# Substitutions in an antibody against a periplasmic mercury ion-binding protein

Target, the periplasmic mercury ion-binding protein from Pseudomonadota: MRLTILLALALPPLLSFAGTPRTVMLDVRSMDCAVCPITIRKALERVPGVNEAKVDFDRKTATVTYDPERATPDALIQATTQVGYPSTLHP

Starting antibody Fv: VH: EVQLVQSGAEVKKPGESLKISCKGSGYTSTDFFIGWVRQMPGKGLEWMGVIDLDDSETRYSPSFQGQVTISADKSISTAYLQWSSLKASDTAMYYCARAVLIRIEDYAIRILEVWGKGTTVTVSS VL: QSVLTQPPSASGTPGQRVTISCSGSSSIFGRGNVYWYQQLPGTAPKLFIYRNNNRPSGVPDRFSGSKSGTSASLAISGLRSEDEADYYCAAVDGSDQAAVFGTGTKVTVL

Computed backbone of the complex, before any changes:
């Protein structure tokens, strides 16, 4: 039970802190093997705040849905880079 | 030294089940993929699928999806290939192979560099 | 399923150059890299070329690879009797993210 939610009954205004998930696309040009998408997806999923990561081998992209209060695009780029797949943010 | 040791040759009848194994050594549990390759007598190589031994996530060739089961036991570094009901057309050599991640300063390369010796499966009446 | 097509055979005399082609659809060659494997009789395949034109340590430099358009090629210069083997190209089909081997080429040294 969240005491902050129950305490909101003592005050008229209730502030919501629920963040809207954001989606970004990363370019991952080094992806050229059948297991590359698995490695990239799992590296992204290990980042706290990532809700979903979808990897497209044909387009060499990773599409990531995340909580912007917990994760950043730079953290996503670092995650793929650390497992051997440098990435850049797609405009 | 990285090695893949495959289970011994099998002679089976149509309709029987079978599970063959591929045991690896000399690597860490992270980034550990085992692929399976079929070679029918006198024919070429066919990629069947791959498994991540860390969590048993699998990916199948479309031609083999639903035809075989690839599985793993991480605690003994072993991948499996299994049939619920063998057919004569399953007669083949079955290789396992390891995708090795080679880290070069600024990037990584993944190659199928280590192969088992193969398991011969013969299915006949 | 996509197919990587190779000639079924190729031959040469010692010292000659032999070239093996590998062709496939744009879903394979538009964005993918090509690998080559040698299979000596009765043995498991061995990687000879990775990422189109790179050789692993221990592979003689008389083996070379290239890729152009919808085709890839393995060349063996200075052909030797120990090069008599089956050769397979391999790639990833971008449409289903599955690995695909070529149909294979038997190289005979005359």
């Amino acid at each position: 039970m969240r005491l902050t939610i129950l305490l909101a009954l003592a005050l008229p205004p209730l502030l919501s802190f629920a963040g809207t998930p954001r989606t970004v696309m990363l370019d991952v040009r080094s992806m050229d093997c059948a297991v590359c998408p698995i490695t990239i997806r799992k590296a992204l999923e290990r980042v706290p705040g990532v809700n979903e990561a979808k990897v497209d081998f044909d387009r060499k992209t990773a599409t990531v849905t995340y909580d912007p209060e917990r994760a950043t695009p730079d953290a996503l780029i670092q995650a793929t880079t650390q497992v051997g797949y440098p990435s850049t943010l797609h405009p | 030294e990285v090695q893949l040791v495959q289970s011994g040759a099998e002679v089976k009848k149509p309709g029987e089940s079978l599970k063959i194994s591929c045991k690896g050594s000399g690597y860490t549990s992270t980034d550990f993929f085992i692929g399976w390759v079929r070679q029918m007598p006198g024919k070429g190589l066919e990629w069947m699928g791959v498994i991540d031994l860390d969590d048993s996530e699998t990916r199948y060739s479309p031609s083999f999806q639903g035809q075989v089961t690839i599985s793993a036991d991480k605690s003994i570094s072993t991948a499996y290939l299994q049939w619920s009901s063998l057919k004569a057309s399953d007669t083949a050599m079955y290789y396992c192979a390891r995708a090795v991640l080679i880290r070069i300063e600024d990037y990584a390369i993944r190659i199928l560099e280590v192969w088992g010796k193969g398991t011969t499966v013969t299915v006949s009446s | 399923q996509s197919v990587l097509t190779q000639p079924p055979s190729a031959s040469g005399t010692p010292g000659q150059r032999v070239t093996i082609s590998c062709s496939g659809s744009s879903s394979i060659f538009g964005r993918g890299n090509v690998y080559w494997y040698q299979q000596l009789p009765g043995t498991a395949p061995k990687l000879f070329i990775y990422r189109n034109n790179n050789r692993p340590s221990g592979v003689p430099d008389r083996f070379s690879g290239s890729k152009s358009g919808t085709s890839a090629s393995l060349a063996i210069s200075g052909l030797r009797s120990e090069d008599e083997a089956d050769y397979y190209c391999a790639a990833v089909d971008g449409s289903d993210q599955a690995a695909v081997f070529g149909t294979g080429t038997k190289v005979t040294v005359l």

The site combined a largely hydrophobic patch (target C33, A34, V35, I38 and F57) with charged neighbors (target D32, R41, K42, D58 and K60) and a loop at target G84. Antibody residues are labeled heavy or light and numbered sequentially along each chain.

All structures and outcomes here were computed, and none was verified by experiment. Each variant was built from the incumbent, the best design up to that point, and compared with it.

## Heavy F33I and R59F

Together, heavy F33I and R59F reduced predicted binding. Heavy F33 in CDR-H1 had rested against target V35 and I38, while heavy R59 in CDR-H2 only grazed target A34, P37 and I38. The variant could not be placed reliably. Losing the aromatic ring may have uncovered hydrophobic surface, but neither substitution was isolated.

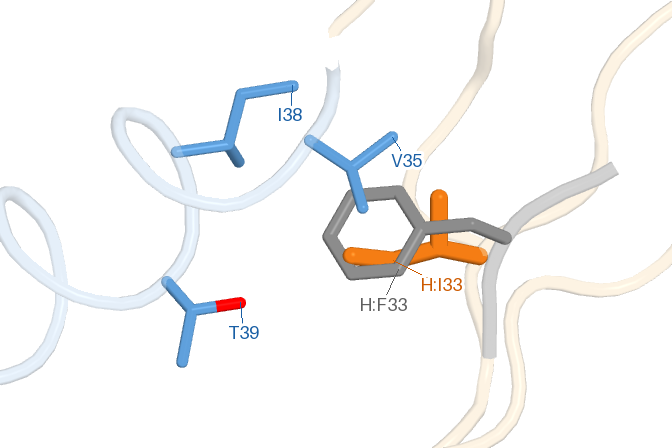
Heavy F33I beside target V35, I38 and T39, with the old side chain gray, the new one orange and target residues blue. Throughout, dashed lines are the polar contacts of just the one model drawn; the text counts only contacts that most of the models share.

## Heavy D52I and light Q97Y

Predicted binding was greatly reduced by heavy D52I with light Q97Y. Heavy D52 in CDR-H2 had formed a salt bridge with target K42, and light Q97 in CDR-L3 had lain against target F57. No dependable complex emerged. Isoleucine cannot pair with a charge, and tyrosine adds bulk, so either could have contributed.

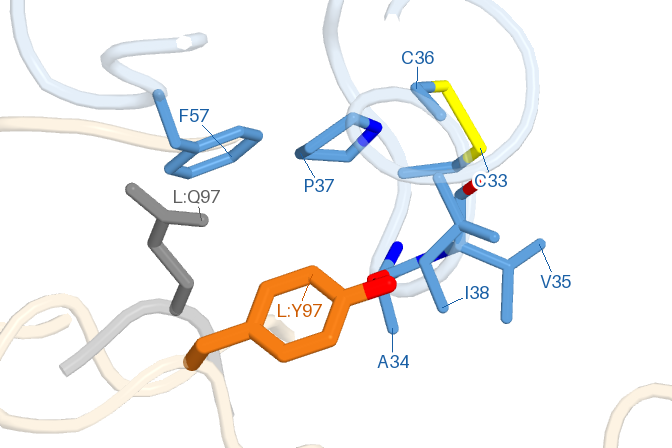
Light Q97Y near target A34, P37 and F57.

## Heavy R59W, A108L and R110I, light V92I

These substitutions sharply reduced predicted binding. In CDR-H3, heavy A108 had shared a backbone hydrogen bond with target G84, while heavy R110 touched target C33 and V35 and bonded to target T39. Light V92 in CDR-L3 had nestled against target C33, A34 and F57; heavy R59 was peripheral. With the new arrangement uncertain, no single cause could be assigned.

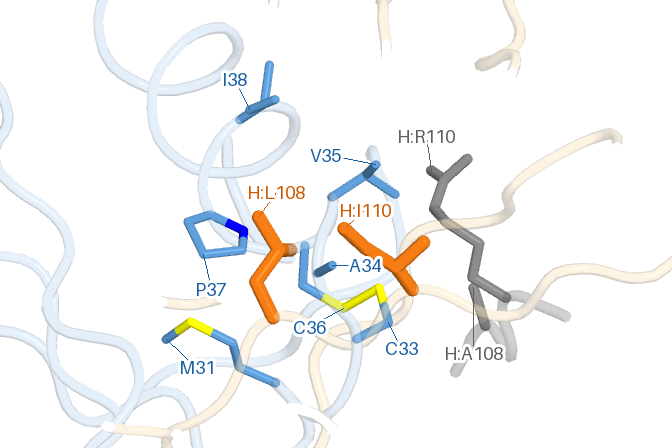
Heavy R110I and A108L overlaid on the incumbent's pose, near target C33 and V35.

## Heavy V50G

Heavy V50G reduced predicted binding. This CDR-H2 valine had packed against target V35. Glycine has no side chain, so it probably left a gap beside that hydrophobic residue, although the variant's position was too uncertain to show this.

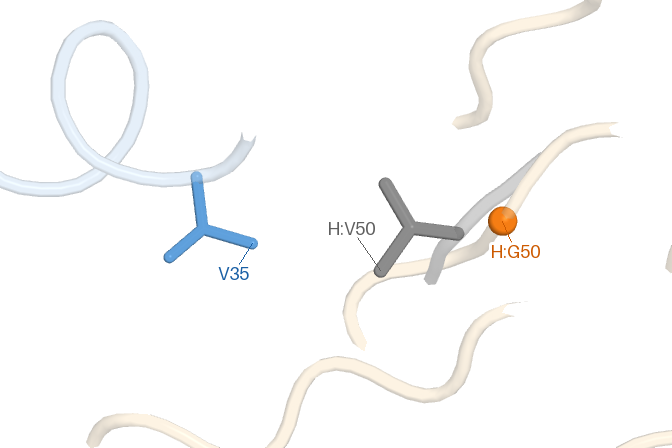
Heavy V50G beside target V35.

## Light G94S

With light G94S, predicted binding improved. The CDR-L3 glycine had only brushed target F57 and D58, whereas serine lay against both and hydrogen-bonded to the aspartate. Heavy W47 also gained contact with target A34. A small hydroxyl side chain apparently suited this partly polar loop, and the variant became the incumbent.

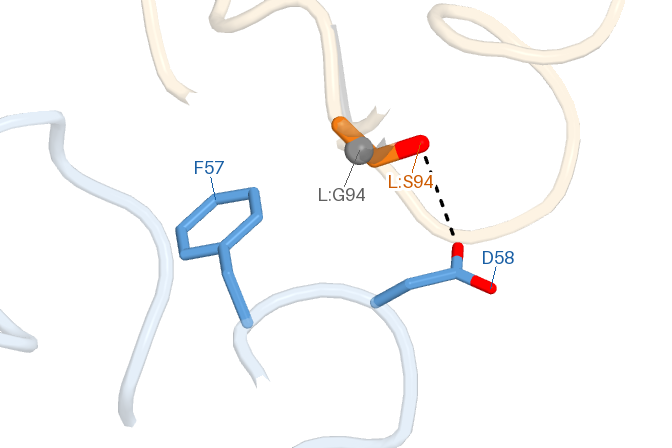
Light G94S beside target F57 and D58.

## Heavy R110Y

Heavy R110Y greatly reduced predicted binding. In the incumbent, the arginine lay along target C33 and V35; with tyrosine, no trustworthy placement was found. Arginine offers a flexible hydrocarbon stem as well as a charged tip, and a rigid ring may have been a poor substitute.

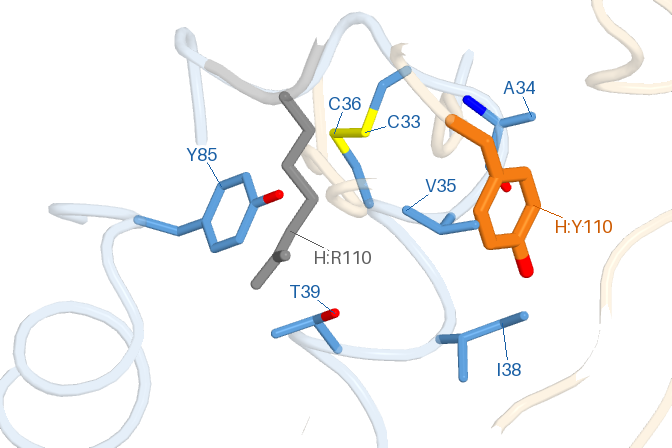
Heavy R110Y overlaid on the incumbent's pose, near target C33, V35, T39 and Y85.

## Light G32N

Light G32N improved predicted binding. This CDR-L1 glycine had made no consistent contact, but asparagine reached target F57 and hydrogen-bonded to target K60. Its amide probably helped by filling unused space while offering an acceptor to the lysine. It was carried forward alongside light S94.

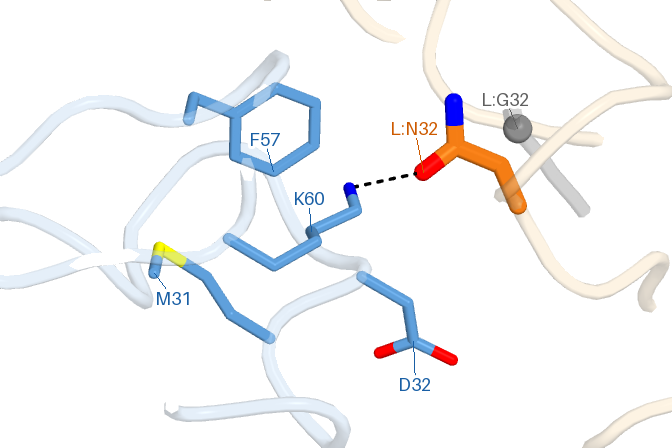
Light G32N near target D32, F57 and K60.

## Heavy R110Y in the light N32 background

On the new incumbent, heavy R110Y reduced predicted binding. Arginine had touched target C33 and hydrogen-bonded to target Y85. Tyrosine packed against target C33, V35, T39 and Y85 but lacked that bond, while light Q97 gained contact with target P37 and a bond to the target A34 backbone. Broader packing apparently could not replace the arginine's flexibility or polar tip.

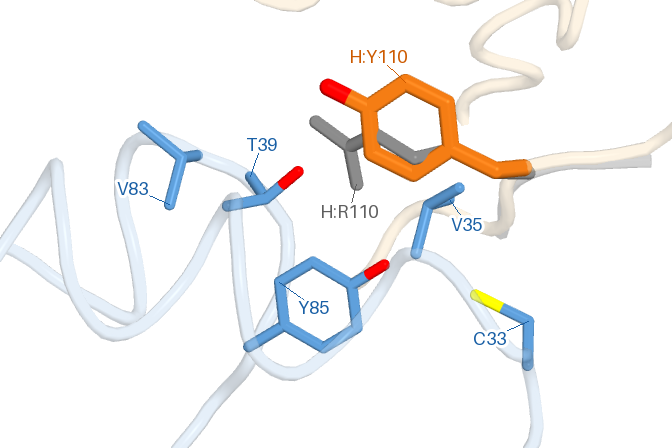
Heavy R110Y among target C33, V35, T39, V83 and Y85.

## Heavy F33Y, light R31K, N32D and Q97L

Predicted binding was greatly reduced in this variant. Heavy Y33 stayed against target V35 and I38 and added hydrogen bonding to target T39. In CDR-L1, light K31 and D32 exchanged hydrogen bonds for salt bridges with target D58 and K60, respectively. Light L97 still touched target F57, though heavy E57 lost contact with target I38. These mostly plausible contacts did not explain so large a loss.

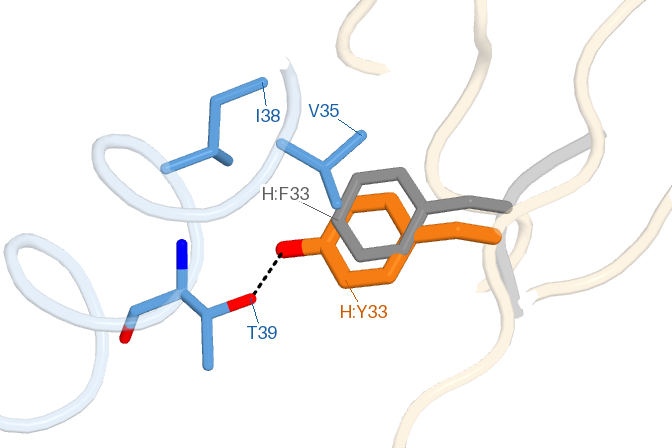
Heavy F33Y beside target V35, I38 and T39.

## Heavy F33L and R110P, light V92I and S94G

This combination strongly reduced predicted binding and left the complex poorly defined. It removed the heavy F33 ring from target V35 and I38, the heavy R110 bond to target Y85, and the light S94 side chain from target F57 and D58. It also enlarged light V92 beside target C33 and F57. Proline may additionally have strained CDR-H3, but the effects were inseparable.

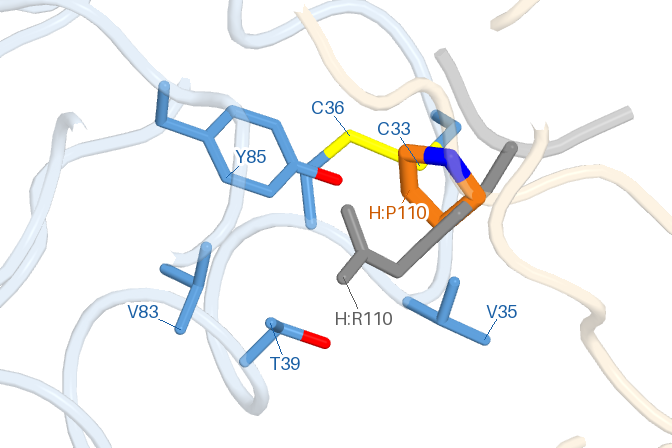
Heavy R110P near target C33, V35 and Y85.

## Heavy D52I

Alone, heavy D52I greatly reduced predicted binding. A hydrocarbon side chain replaced the aspartate paired with target K42, and no reliable pose resulted. The lysine probably needed this acidic partner. The substitution could therefore have sufficed to cause the earlier loss with light Q97Y, whose own effect remained unknown.

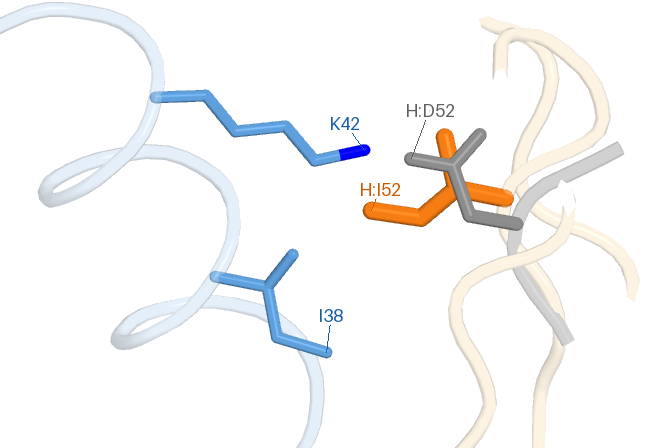
Heavy D52I beside target I38 and K42.

## Heavy F33Y and D52N, light R51E and Q97R

Predicted binding was much reduced by these substitutions, and the variant's placement was doubtful. Heavy D52N neutralized a partner of target K42. Light R51 in CDR-L2 had bonded to the target S30 backbone and paired with target D32, which glutamate would likely repel. Heavy F33Y and light Q97R also added polarity near target V35 and F57, respectively, so several causes were possible.

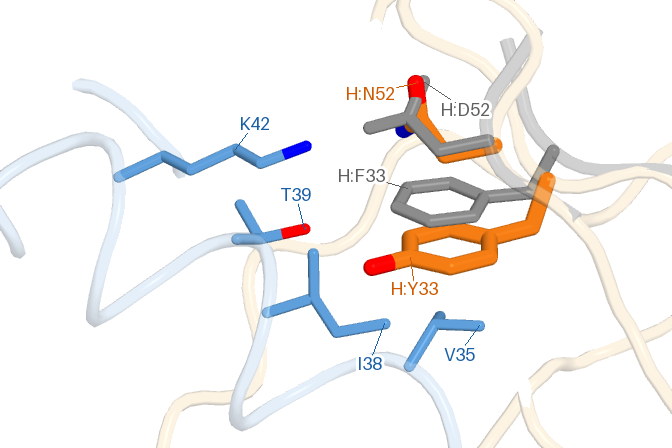
Heavy F33Y and D52N overlaid on the incumbent's pose, near target V35, I38 and K42.

## Heavy L101K, R103Y and I109T, light N33S

Together, these substitutions improved predicted binding. Previously unengaged CDR-H3 positions joined the interface: heavy Y103 lay against target G84, and heavy T109 hydrogen-bonded to target D32. Light S33 kept the asparagine's bond to that aspartate and also packed against it, while heavy K101, like leucine, merely skimmed target V83.

Elsewhere, heavy R110 gained packing with target V35 and light R51 with target D32, while heavy E57 lost it with target I38. Hydroxyl donors around the aspartate plausibly helped, but the gain belonged to the whole set, which passed into the incumbent.

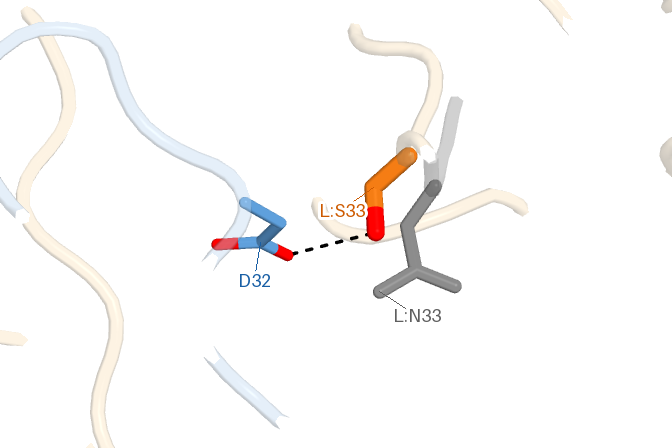
Light N33S beside target D32.

## Heavy F33P, Y107A and A108P, light R51E

This variant showed greatly reduced predicted binding, with no credible docking. It removed the heavy F33 ring from target V35 and I38 and the heavy Y107 ring, in CDR-H3, from target S30 and P86. Proline lacks a backbone amide hydrogen and could have disturbed the heavy A108 pairing with target G84. Light R51E again put like charge near target D32.

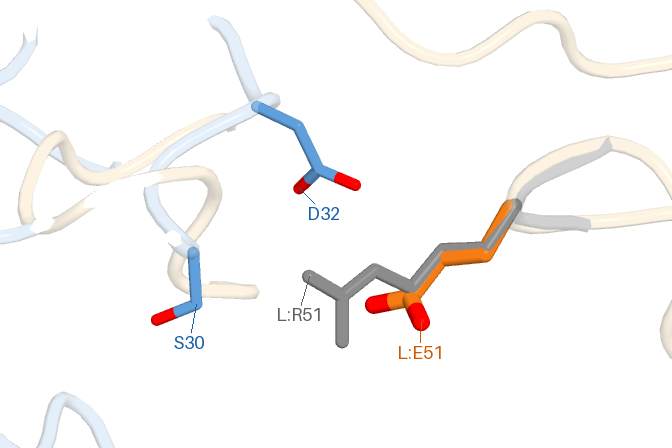
Light R51E overlaid on the incumbent's pose, beside target S30 and D32.

## Heavy R110Y beside heavy T109

In the altered CDR-H3, heavy R110Y greatly reduced predicted binding. Arginine had packed against target V35 and T39 while hydrogen-bonding to target Y85 and the target V83 backbone. The variant could not be positioned with confidence. Losses in three backgrounds suggested that tyrosine could not reproduce arginine's mix of reach, flexibility and polarity.

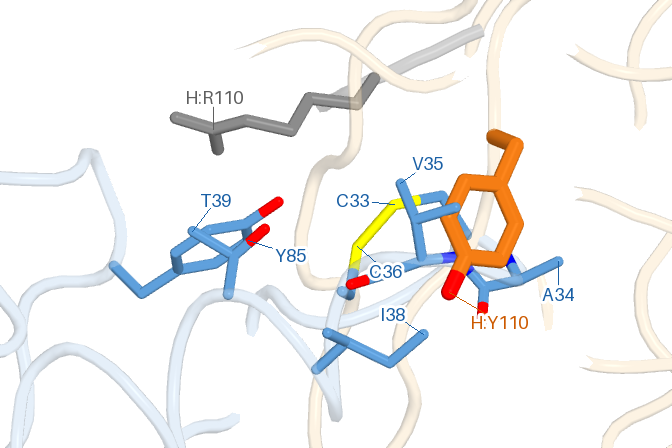
Heavy R110Y overlaid on the incumbent's pose, near target V35, T39 and Y85.

## Heavy D31N, light R31Y, N32F and V92L

A large reduction in predicted binding followed these substitutions. Heavy D31 in CDR-H1 had scarcely reached target T39. Light R31 had touched target K60, light N32 had bonded to it, and light V92 had fitted against target C33, A34 and F57. Phenylalanine could not keep that bond, and added bulk may have crowded target F57, though the new geometry was unresolved.

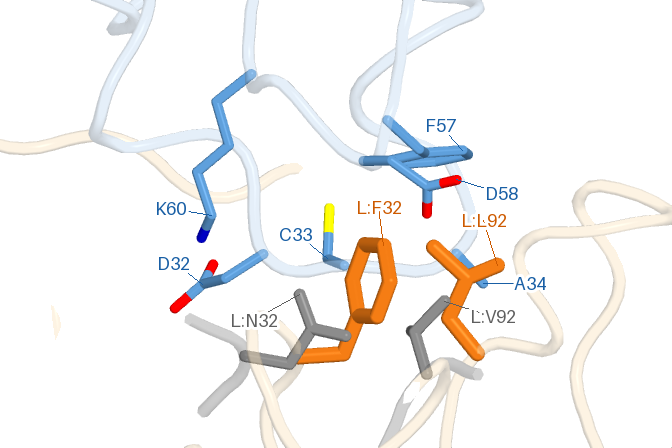
Light V92L and N32F near target C33, A34, F57 and K60.

## Light R31A

Predicted binding was reduced by light R31A. Arginine had rested against target K60, close to the like-charged target R29; alanine only grazed target D32 and K60. Light R51 also lost packing with target D32, while heavy R59 gained it with target I38. The lost contact seemingly outweighed any relief from charge repulsion.

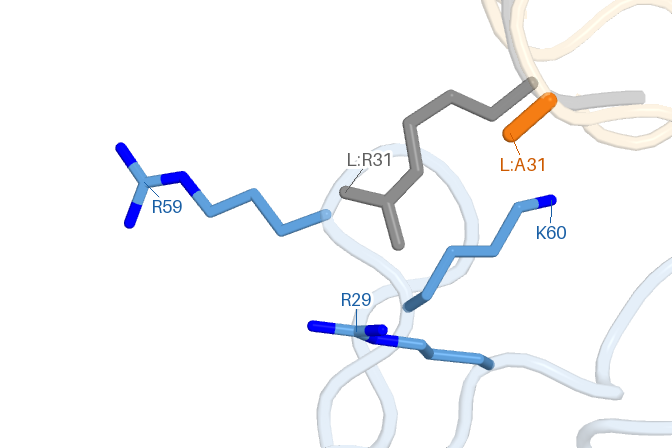
Light R31A near target R29, R59 and K60.

## Heavy A99Y and Y107T

Heavy A99Y with Y107T improved predicted binding. In CDR-H3, heavy A99 had hardly reached target V35, whereas tyrosine packed against it. Heavy T107 preserved contact with target S30 and P86 using a smaller side chain. Better coverage of the valine was a plausible explanation, although neither substitution was tested alone. Both were kept.

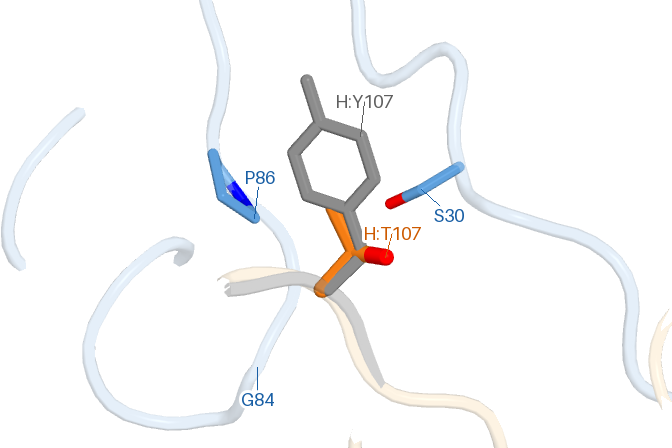
Heavy Y107T beside target S30, G84 and P86.

## The resulting design

The best design overall: VH: EVQLVQSGAEVKKPGESLKISCKGSGYTSTDFFIGWVRQMPGKGLEWMGVIDLDDSETRYSPSFQGQVTISADKSISTAYLQWSSLKASDTAMYYCARYVKIYIEDTATRILEVWGKGTTVTVSS VL: QSVLTQPPSASGTPGQRVTISCSGSSSIFGRNSVYWYQQLPGTAPKLFIYRNNNRPSGVPDRFSGSKSGTSASLAISGLRSEDEADYYCAAVDSSDQAAVFGTGTKVTVL

It carried heavy A99Y, L101K, R103Y, Y107T and I109T with light G32N, N33S and G94S. Predicted binding was greatly improved over the start, and the interface was modelled with confidence.

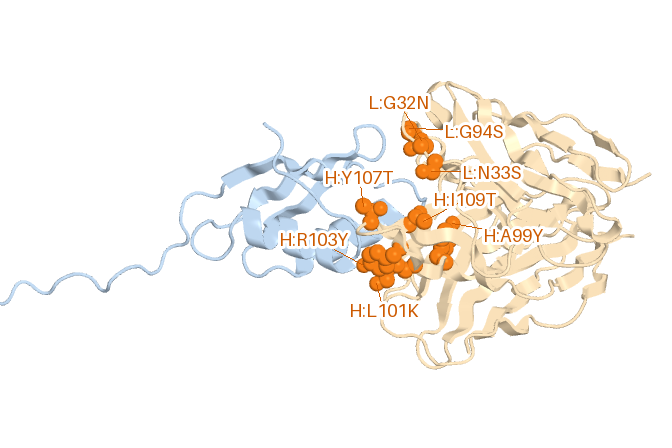
The whole final complex, with the target pale blue, the antibody pale orange and side chains that differ from the start as orange spheres.

## What the predictions favored

The predictions favored hydrophobic cover for target V35 from heavy F33, V50 and Y99, with heavy F33 also covering target I38. Beside them, heavy R110 combined packing with hydrogen bonds. Heavy Y103, T107 and A108 lined the loop around target G84 and P86, with the alanine pairing through its backbone.

Charged target residues were best met by complementary partners. Acidic heavy D52, D55 and E57 faced target K42, with heavy E57 also reaching target R41. Target D32 was surrounded by basic light R51 and the hydroxyl-bearing light S33, light Y35 and heavy T109. Near target F57, where light V92 and Q97 packed, small polar side chains at light 32 and 94 each outperformed glycine.

The clearest substitutions to avoid, because they were tested alone, were heavy D52I, R110Y and V50G, and light R31A. Interface prolines, charge reversal at light 51, larger residues at light 92 and replacements of heavy F33 appeared only in unfavorable combinations, so the case against each was weaker. Overall, the predictions favored keeping established contacts while extending positions that had made little or none.